A phenylalanine on a loop of the target, right beside a proline, offers a binder a nonpolar foothold next to a row of largely polar and acidic strand residues. The target is a thiamine-binding protein domain-containing protein from Actinomycetota, possibly just one domain of it, and the binder is a nanobody of 116 residues.

Target sequence: MLNVEFTVEPFVEGSPGAHVTAAVAAVERCGLSVDFGPFGSSFSVTKEQLPEVIAELMRAAYGNGATYVSVDVGVA

Starting nanobody: QLQLVESGGGLVQAGGSLRLSCTASGSTHKAGWFRQGPGKEREFVAYISWDGSHKYYADSVKGRFTISRDNAKNTLYLQMNSLKSEDTAVYYCAATSFDNILDAVWGKGTRVTVSS

Computed backbone of the complex, before any changes:
Amino acid sequence: MLNVEFTVEPFVEGSPGAHVTAAVAAVERCGLSVDFGPFGSSFSVTKEQLPEVIAELMRAAYGNGATYVSVDVGVA
Amino acid sequence: QLQLVESGGGLVQAGGSLRLSCTASGSTHKAGWFRQGPGKEREFVAYISWDGSHKYYADSVKGRFTISRDNAKNTLYLQMNSLKSEDTAVYYCAATSFDNILDAVWGKGTRVTVSS
């Protein structure tokens, strides 16, 4: 299992913007649970599924107004 | 366990400057500052990537505050210039470690009061 944190800018005061909501929804559509933290959102995923999830996450974020995305991946 | 201690808070007049420090007990990955004003929810102020190459600021502080880090000292900084009364808050640092990127650790906070 791999632990993933992703950060999507811009940060919208009060609530997540469409770019964040879309990125989270894309990860959830891949069958993964998303947790929220101070620097972004996180999930755990297998090595086999990771490439597809990242592709969908990036399409959703940049397709909905993201200006910067970082993805950090570590072994659980 | 990673531990964070903020310092540098105090009373300052509007238009003044203050520098906050956050010392970590070990290496940190992503790190940032949040604040909680009287009667308000905690809000984001700024964050910085592990190597300092990427910084992001809340609109309310952009151009006035500067985040930086010194990884040799495990210390995060917030330089606050042109302070306003609405900057009055308890300021918290938060960070993750390379060993556990999912679990952020929070400091206890340092109080900043901006008087007019």

Numbering runs sequentially along each chain and follows no antibody scheme. All structures and outcomes here are a model's predictions, and real binding may differ.

That phenylalanine is the target's F39. At the start, the binder's K30, F34, Y47 and A94 surround it, while F34, A104 and W106 cover the neighbouring P38. On one side, the binder's Y47, H54 and Y56 meet the target's E9. On the other, I101 and L102 of CDR3, the third binding loop, lie across the strands around the target's N3. Each mutant is one edit to the running best, which is initially the starting nanobody.

## Mutant 1: S49D

The binder's S49, in CDR2, has no lasting contact with the target. With aspartate there, the nanobody is expected to be a stronger binder, and S49D is carried forward. D49 makes no stable contact either. Elsewhere, the binder's K30 trades its hydrogen bond to the target's T7 for packing against it, which does not obviously explain the gain.

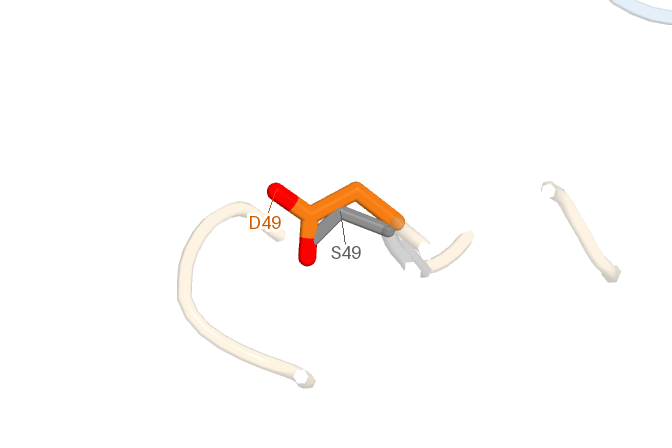
S49D has no target residue near enough to draw, in a close-up scheme that colours the old side chain gray, the new one orange and target residues blue. In every panel, a dashed line is a polar contact in that particular model; the text follows the consensus of the predictions, so the two can differ.

## Mutant 2: H54K

The binder's H54 hydrogen-bonds to the target's E9 and rests against both E9 and Y68. Changing it to lysine gives what is expected to be a much weaker binder, so histidine stays. The model cannot place this mutant on the target reliably. A positive charge near glutamate looks attractive, but a flexible chain probably cannot reproduce the fit of a compact ring.

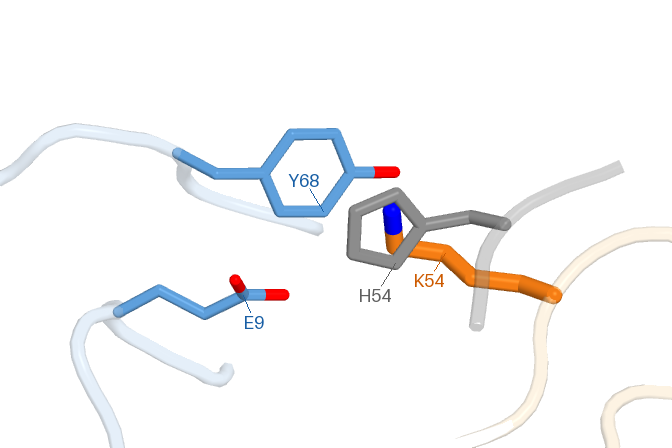
H54K, shown with the target's E9 and Y68.

## Mutant 3: H54R

Arginine now replaces the histidine that touches the target's E9 and Y68. This mutant is expected to be a weaker binder and is set aside. R54 forms a salt bridge with E9 and still meets Y68. The binder's K30 gains a salt bridge to the target's E5, and its T96 and A104 settle against F39. However, K30 loses its packing on the target's T7 and its hydrogen bond to S70, and the binder's F44 leaves F11. Accommodating the longer side chain may shift the interface at a net cost.

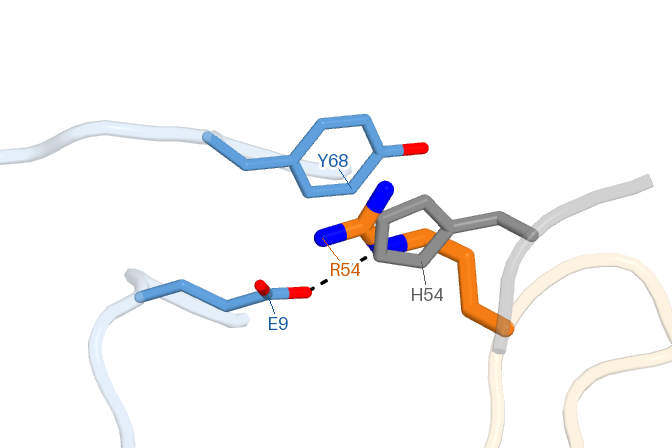
H54R beside the target's E9 and Y68.

## Mutant 4: D103E

In CDR3, the binder's D103 makes no consistent contact with the target, and glutamate keeps its charge while adding a methylene group. The result is expected to be a stronger binder, so D103E joins S49D in the running best. E103 finds no steady partner on the target either, and the contacts leave the improvement unexplained.

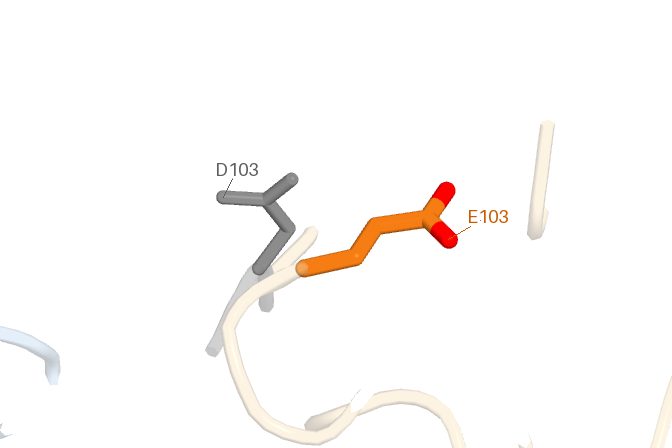
D103E, with no target residue close enough to show.

## Mutant 5: H54V

Valine, small and branched, takes the place of the binder's H54, which bonds to the target's E9 and leans on Y68. A much weaker binder is expected, and the edit is dropped. No dependable binding arrangement emerges. Valine's side chain cannot form a hydrogen bond and is probably too short to replace the ring's packing.

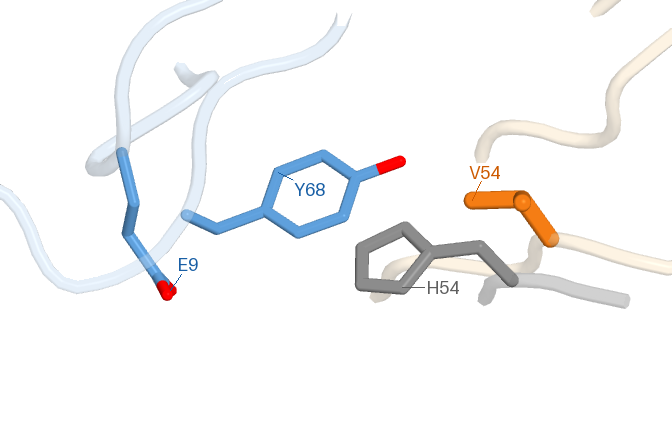
H54V with the target's E9 and Y68.

## Mutant 6: L102F

In the running best, the binder's L102 lies against the target's N3. Enlarging it to phenylalanine is expected to make a weaker binder, so leucine remains. The new ring reaches the target's V4, S42 and F43 as well as N3. Touching more residues need not mean fitting better, and a rigid ring may sit awkwardly on this partly polar surface.

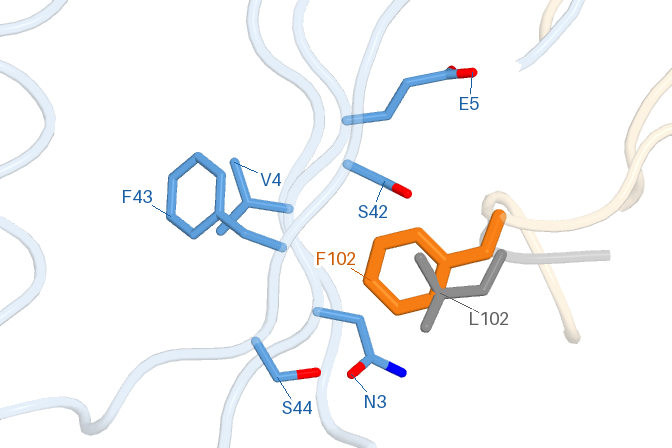
L102F among the target's N3, V4, E5, S42, F43 and S44.

## Mutant 7: I101P

The binder's I101, which spreads over the target's N3, V4, D72 and V73, becomes proline. The mutant is expected to be a far weaker binder and is not kept. P101 touches only the target's E5, and the neighbouring binder residue L102 loses its hold on N3. Proline has less reach and restricts the backbone, so it likely reshapes this stretch of CDR3.

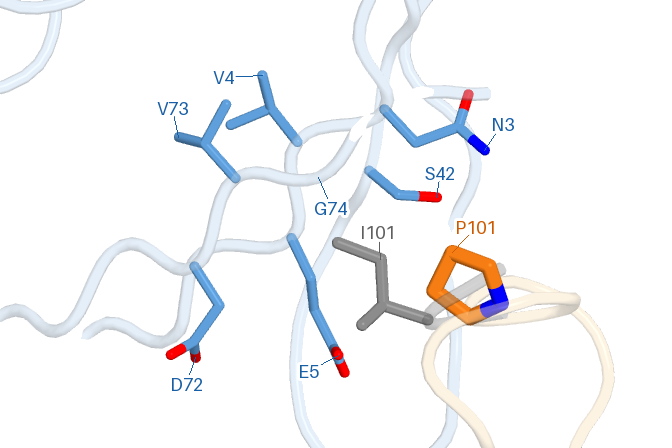
I101P with target residues including N3, V4, E5, D72 and V73.

## Mutant 8: A104G

Glycine removes the methyl group of the binder's A104, a residue that sits against the target's P38. The expectation is a weaker binder, and alanine stays. G104 only grazes P38, and the binder's Y47 stops packing against E9. Near the target's E13, the binder's F34 gains a contact and its like-charged E43 is no longer close, but these apparently do not compensate. Lost nonpolar contact and a looser backbone are both plausible causes.

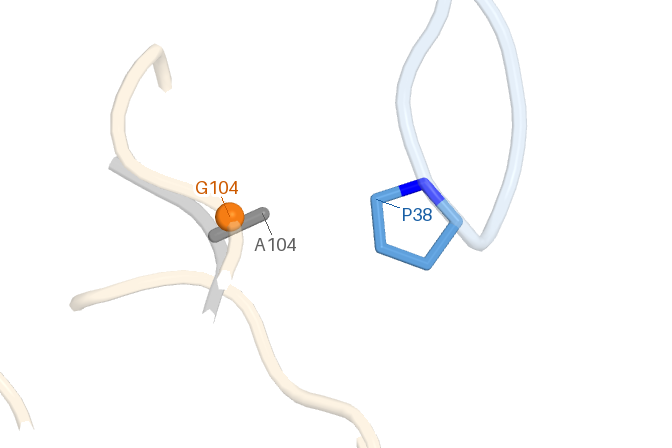
A104G next to the target's P38.

## Mutant 9: G32L

The binder's G32, in only faint contact with the target's F39, is replaced by leucine. This is expected to be a much weaker binder, leaving the running best unchanged. The model finds no convincing placement for it. Glycine's lack of a side chain probably leaves the room that F39 needs, and leucine would crowd that space.

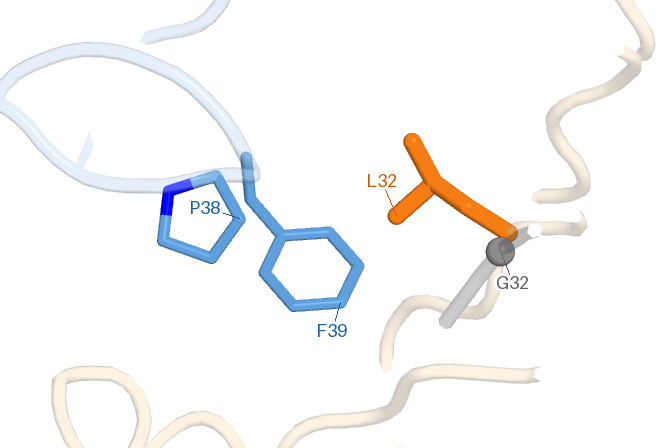
G32L with the target's P38 and F39.

## Mutant 10: H54R

Arginine is tried again in place of H54, the binder's link to the target's E9 and Y68, now with D103E present. Here it is expected to give a much weaker binder, and it is rejected. R54 makes the salt bridge to E9 and touches Y68, while the binder's Y56 gains a hydrogen bond to E9. But the binder's Y47 loses its contacts with the target's T7 and E9, hydrogen bond included, and the binder's D59 approaches the similarly negative E13. In both backgrounds, arginine seems to pair with E9 at the expense of other contacts.

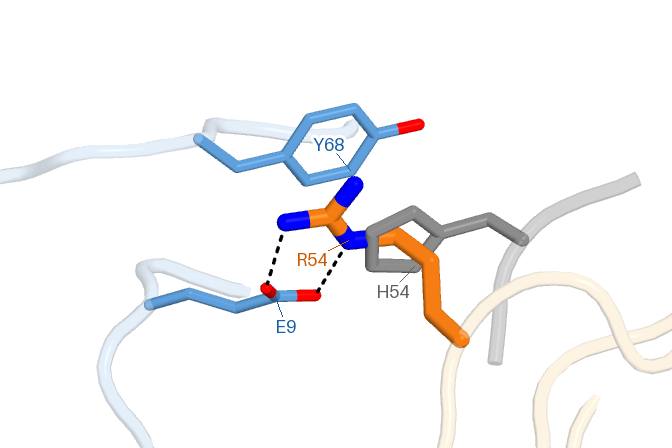
H54R in the D103E background, with the target's E9 and Y68.

## Mutant 11: A31S

Serine adds a hydroxyl to the binder's A31, which just brushes the target's F39. The mutant is expected to bind about as well as the running best, which keeps alanine. S31 is just as marginal a neighbour of F39, and its hydroxyl appears to find no partner on the target.

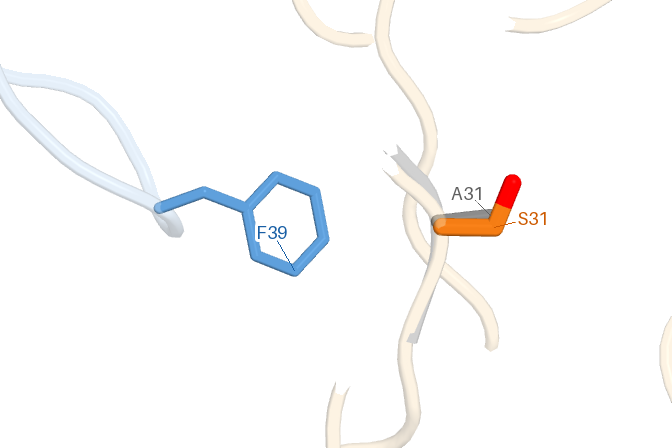
A31S near the target's F39.

## Mutant 12: A104V

The binder's A104, resting on the target's P38, grows to valine. Predicted binding is essentially unchanged, and the edit is not adopted. V104 keeps the contact with P38. Taken with the glycine mutant, this suggests that a methyl group is enough here and that a little more bulk is merely tolerated.

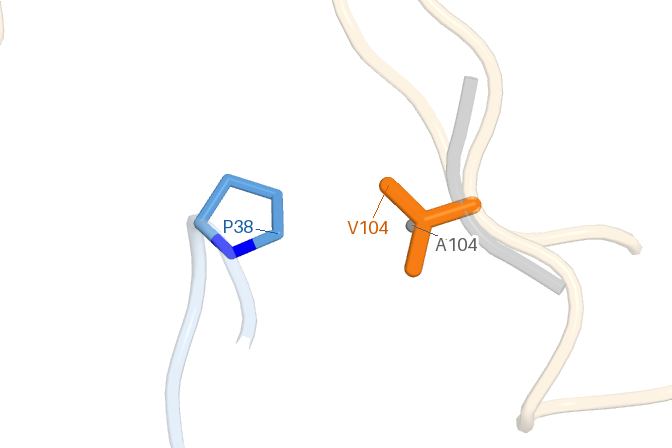
A104V beside the target's P38.

## Mutant 13: F98L

Leucine replaces the binder's F98, a CDR3 residue with no persistent target contact. Neither a stronger nor a weaker binder is expected, so F98 stays. L98 also fails to engage the target, which suggests that the aromatic ring matters little to this interface.

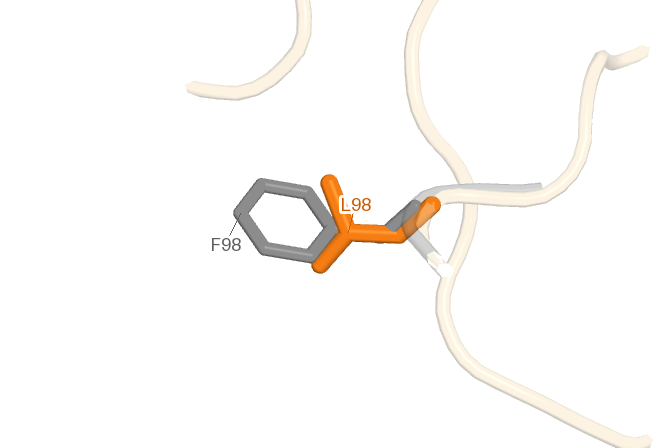
F98L, with no target residue within drawing range.

## Mutant 14: Y47L

The binder's Y47 lies against the target's T7, E9, F11 and F39 and hydrogen-bonds to E9. With leucine instead, the nanobody is expected to be a far weaker binder, and tyrosine is retained. L47 still touches both phenylalanines but loses T7 and E9. Tyrosine seems to suit this boundary because its ring serves the nonpolar residues while its hydroxyl reaches the acid.

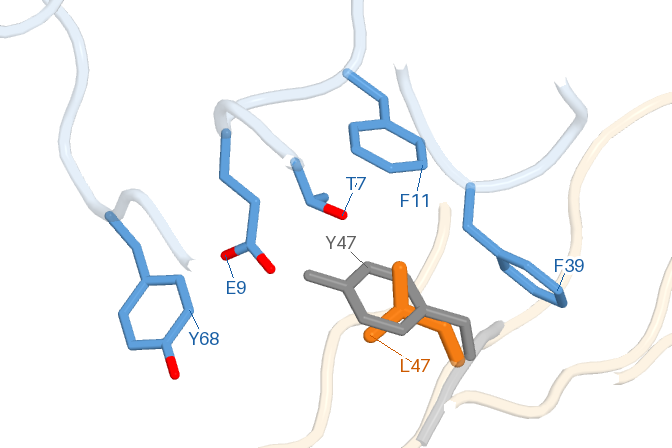
Y47L among the target's T7, E9, F11, F39 and Y68.

## Mutant 15: T96M

Near the start of CDR3, the binder's T96 scarcely reaches the target's E5 and F39. Methionine in its place is expected to make a stronger binder, and T96M enters the running best alongside S49D and D103E. M96 settles against the target's P38 and F39, and the binder's K30 gains packing with E5. The longer, flexible, nonpolar side chain probably fills space that threonine leaves open.

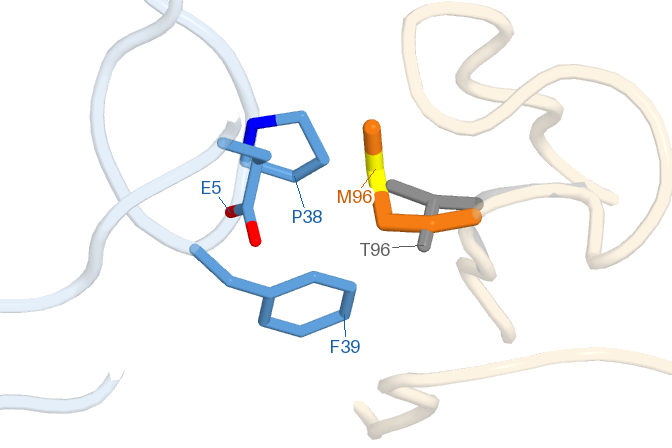
T96M with the target's E5, P38 and F39.

## Mutant 16: A31S

With M96 in place, serine is retried at the binder's A31, still at the fringe of the target's F39. The mutant is expected to be a comparable binder and is not carried forward. S31 only skims F39, so the added packing nearby seems to create no role for the hydroxyl.

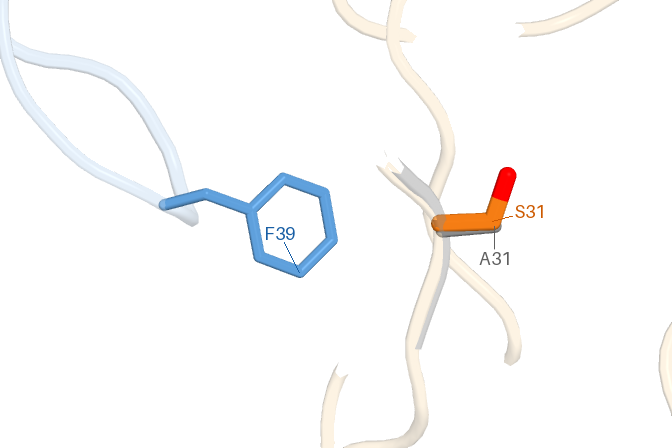
A31S in the T96M background, with the target's F39.

## Mutant 17: H54D

Aspartate replaces the binder's H54, whose ring contacts the target's Y68 and hydrogen-bonds to E9. The outcome is expected to be a much weaker binder, and the edit is discarded. The modelled complex is too uncertain to read contacts from. A short acidic side chain would likely repel E9 and offer Y68 little surface.

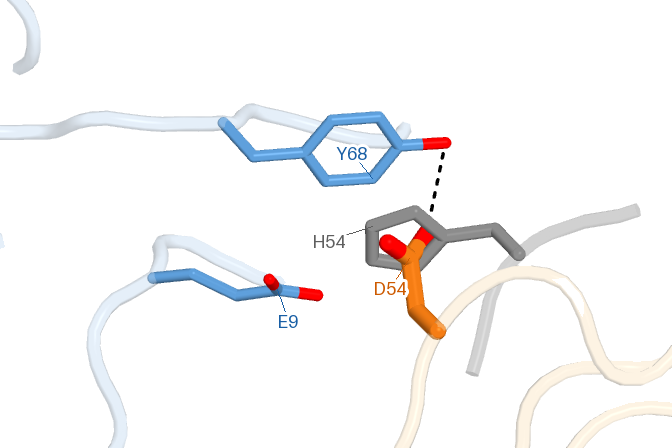
H54D alongside the target's E9 and Y68.

## Mutant 18: H29N

In CDR1, the binder's H29 by now makes only glancing contact with the target's D72. Swapping it for asparagine is expected to leave binding about the same, so the running best stands. N29 does form a hydrogen bond to D72. Such a bond may gain little because both partners could otherwise bond to water.

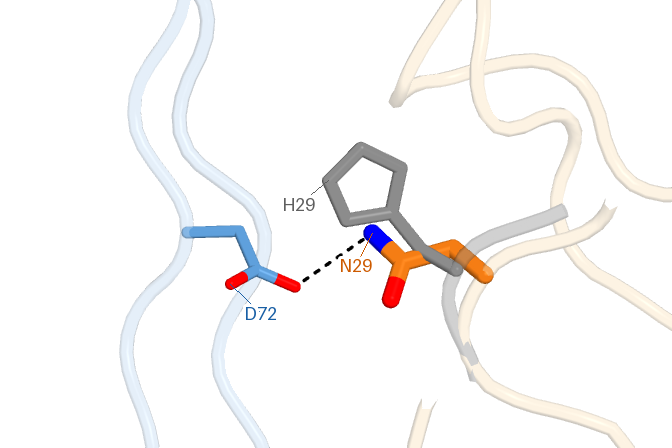
H29N next to the target's D72.

## Mutant 19: H54W

Tryptophan puts a larger ring system where the binder's H54 meets the target's E9 and Y68. It is expected to yield a far weaker binder, and histidine is kept. The model reaches no trustworthy arrangement of the complex. Tryptophan is aromatic and can donate a hydrogen bond, so histidine's advantage probably also lies in its size and the position of its nitrogens.

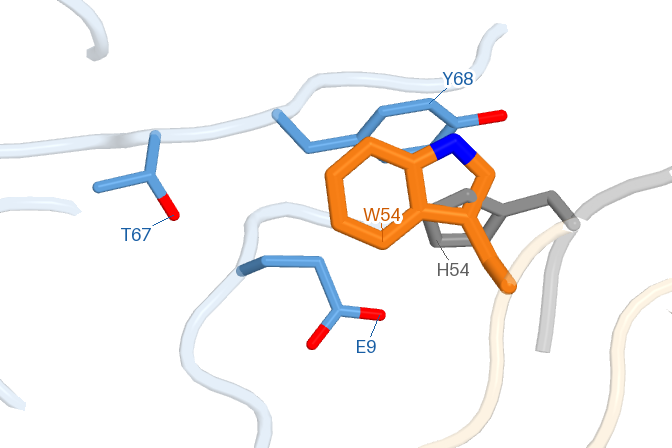
H54W with the target's E9, T67 and Y68.

## The overall best design

The best design carries S49D, T96M and D103E. It is expected to be a much stronger binder than the starting nanobody, and its interface is predicted with confidence.

Final sequence: QLQLVESGGGLVQAGGSLRLSCTASGSTHKAGWFRQGPGKEREFVAYIDWDGSHKYYADSVKGRFTISRDNAKNTLYLQMNSLKSEDTAVYYCAAMSFDNILEAVWGKGTRVTVSS

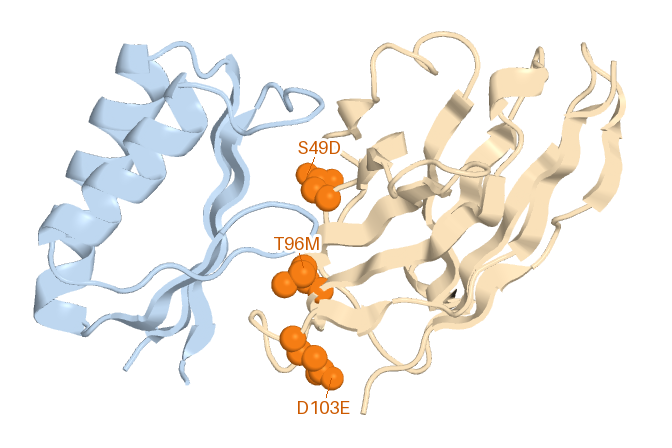
The whole final complex, with the target pale blue, the binder pale orange and the side chains changed by S49D, T96M and D103E as orange spheres.

## What this target wants from a binder

The predictions favor a close nonpolar enclosure around the target's P38 and F39, built from the binder's F34, A94, M96, A104 and W106. Methionine suits position 96 better than threonine, position 104 accepts alanine or valine, and G32 appears to provide necessary space.

At the target's E9, they favor rings that both pack and form hydrogen bonds: tyrosine at binder position 47 and histidine at 54, where lysine, arginine, valine, aspartate and tryptophan all lower predicted binding. Along the target's strands, they prefer the aliphatic I101 and L102 to the replacements tried. The binder's K30 forms salt bridges with the target's E5 and D72 and hydrogen bonds with T7 and S70, while the binder's F44 and Y56 hold the F11 loop, although no edit tests those three positions. D49 and E103 are favored for reasons the contacts do not reveal, and the edits tried at 29, 31 and 98 make little difference.

On the binder, the predictions argue against bulk at 32, proline at 101, phenylalanine at 102, glycine at 104, leucine in place of Y47, and trading the well-fitted H54 for a positive charge simply because an acid lies opposite.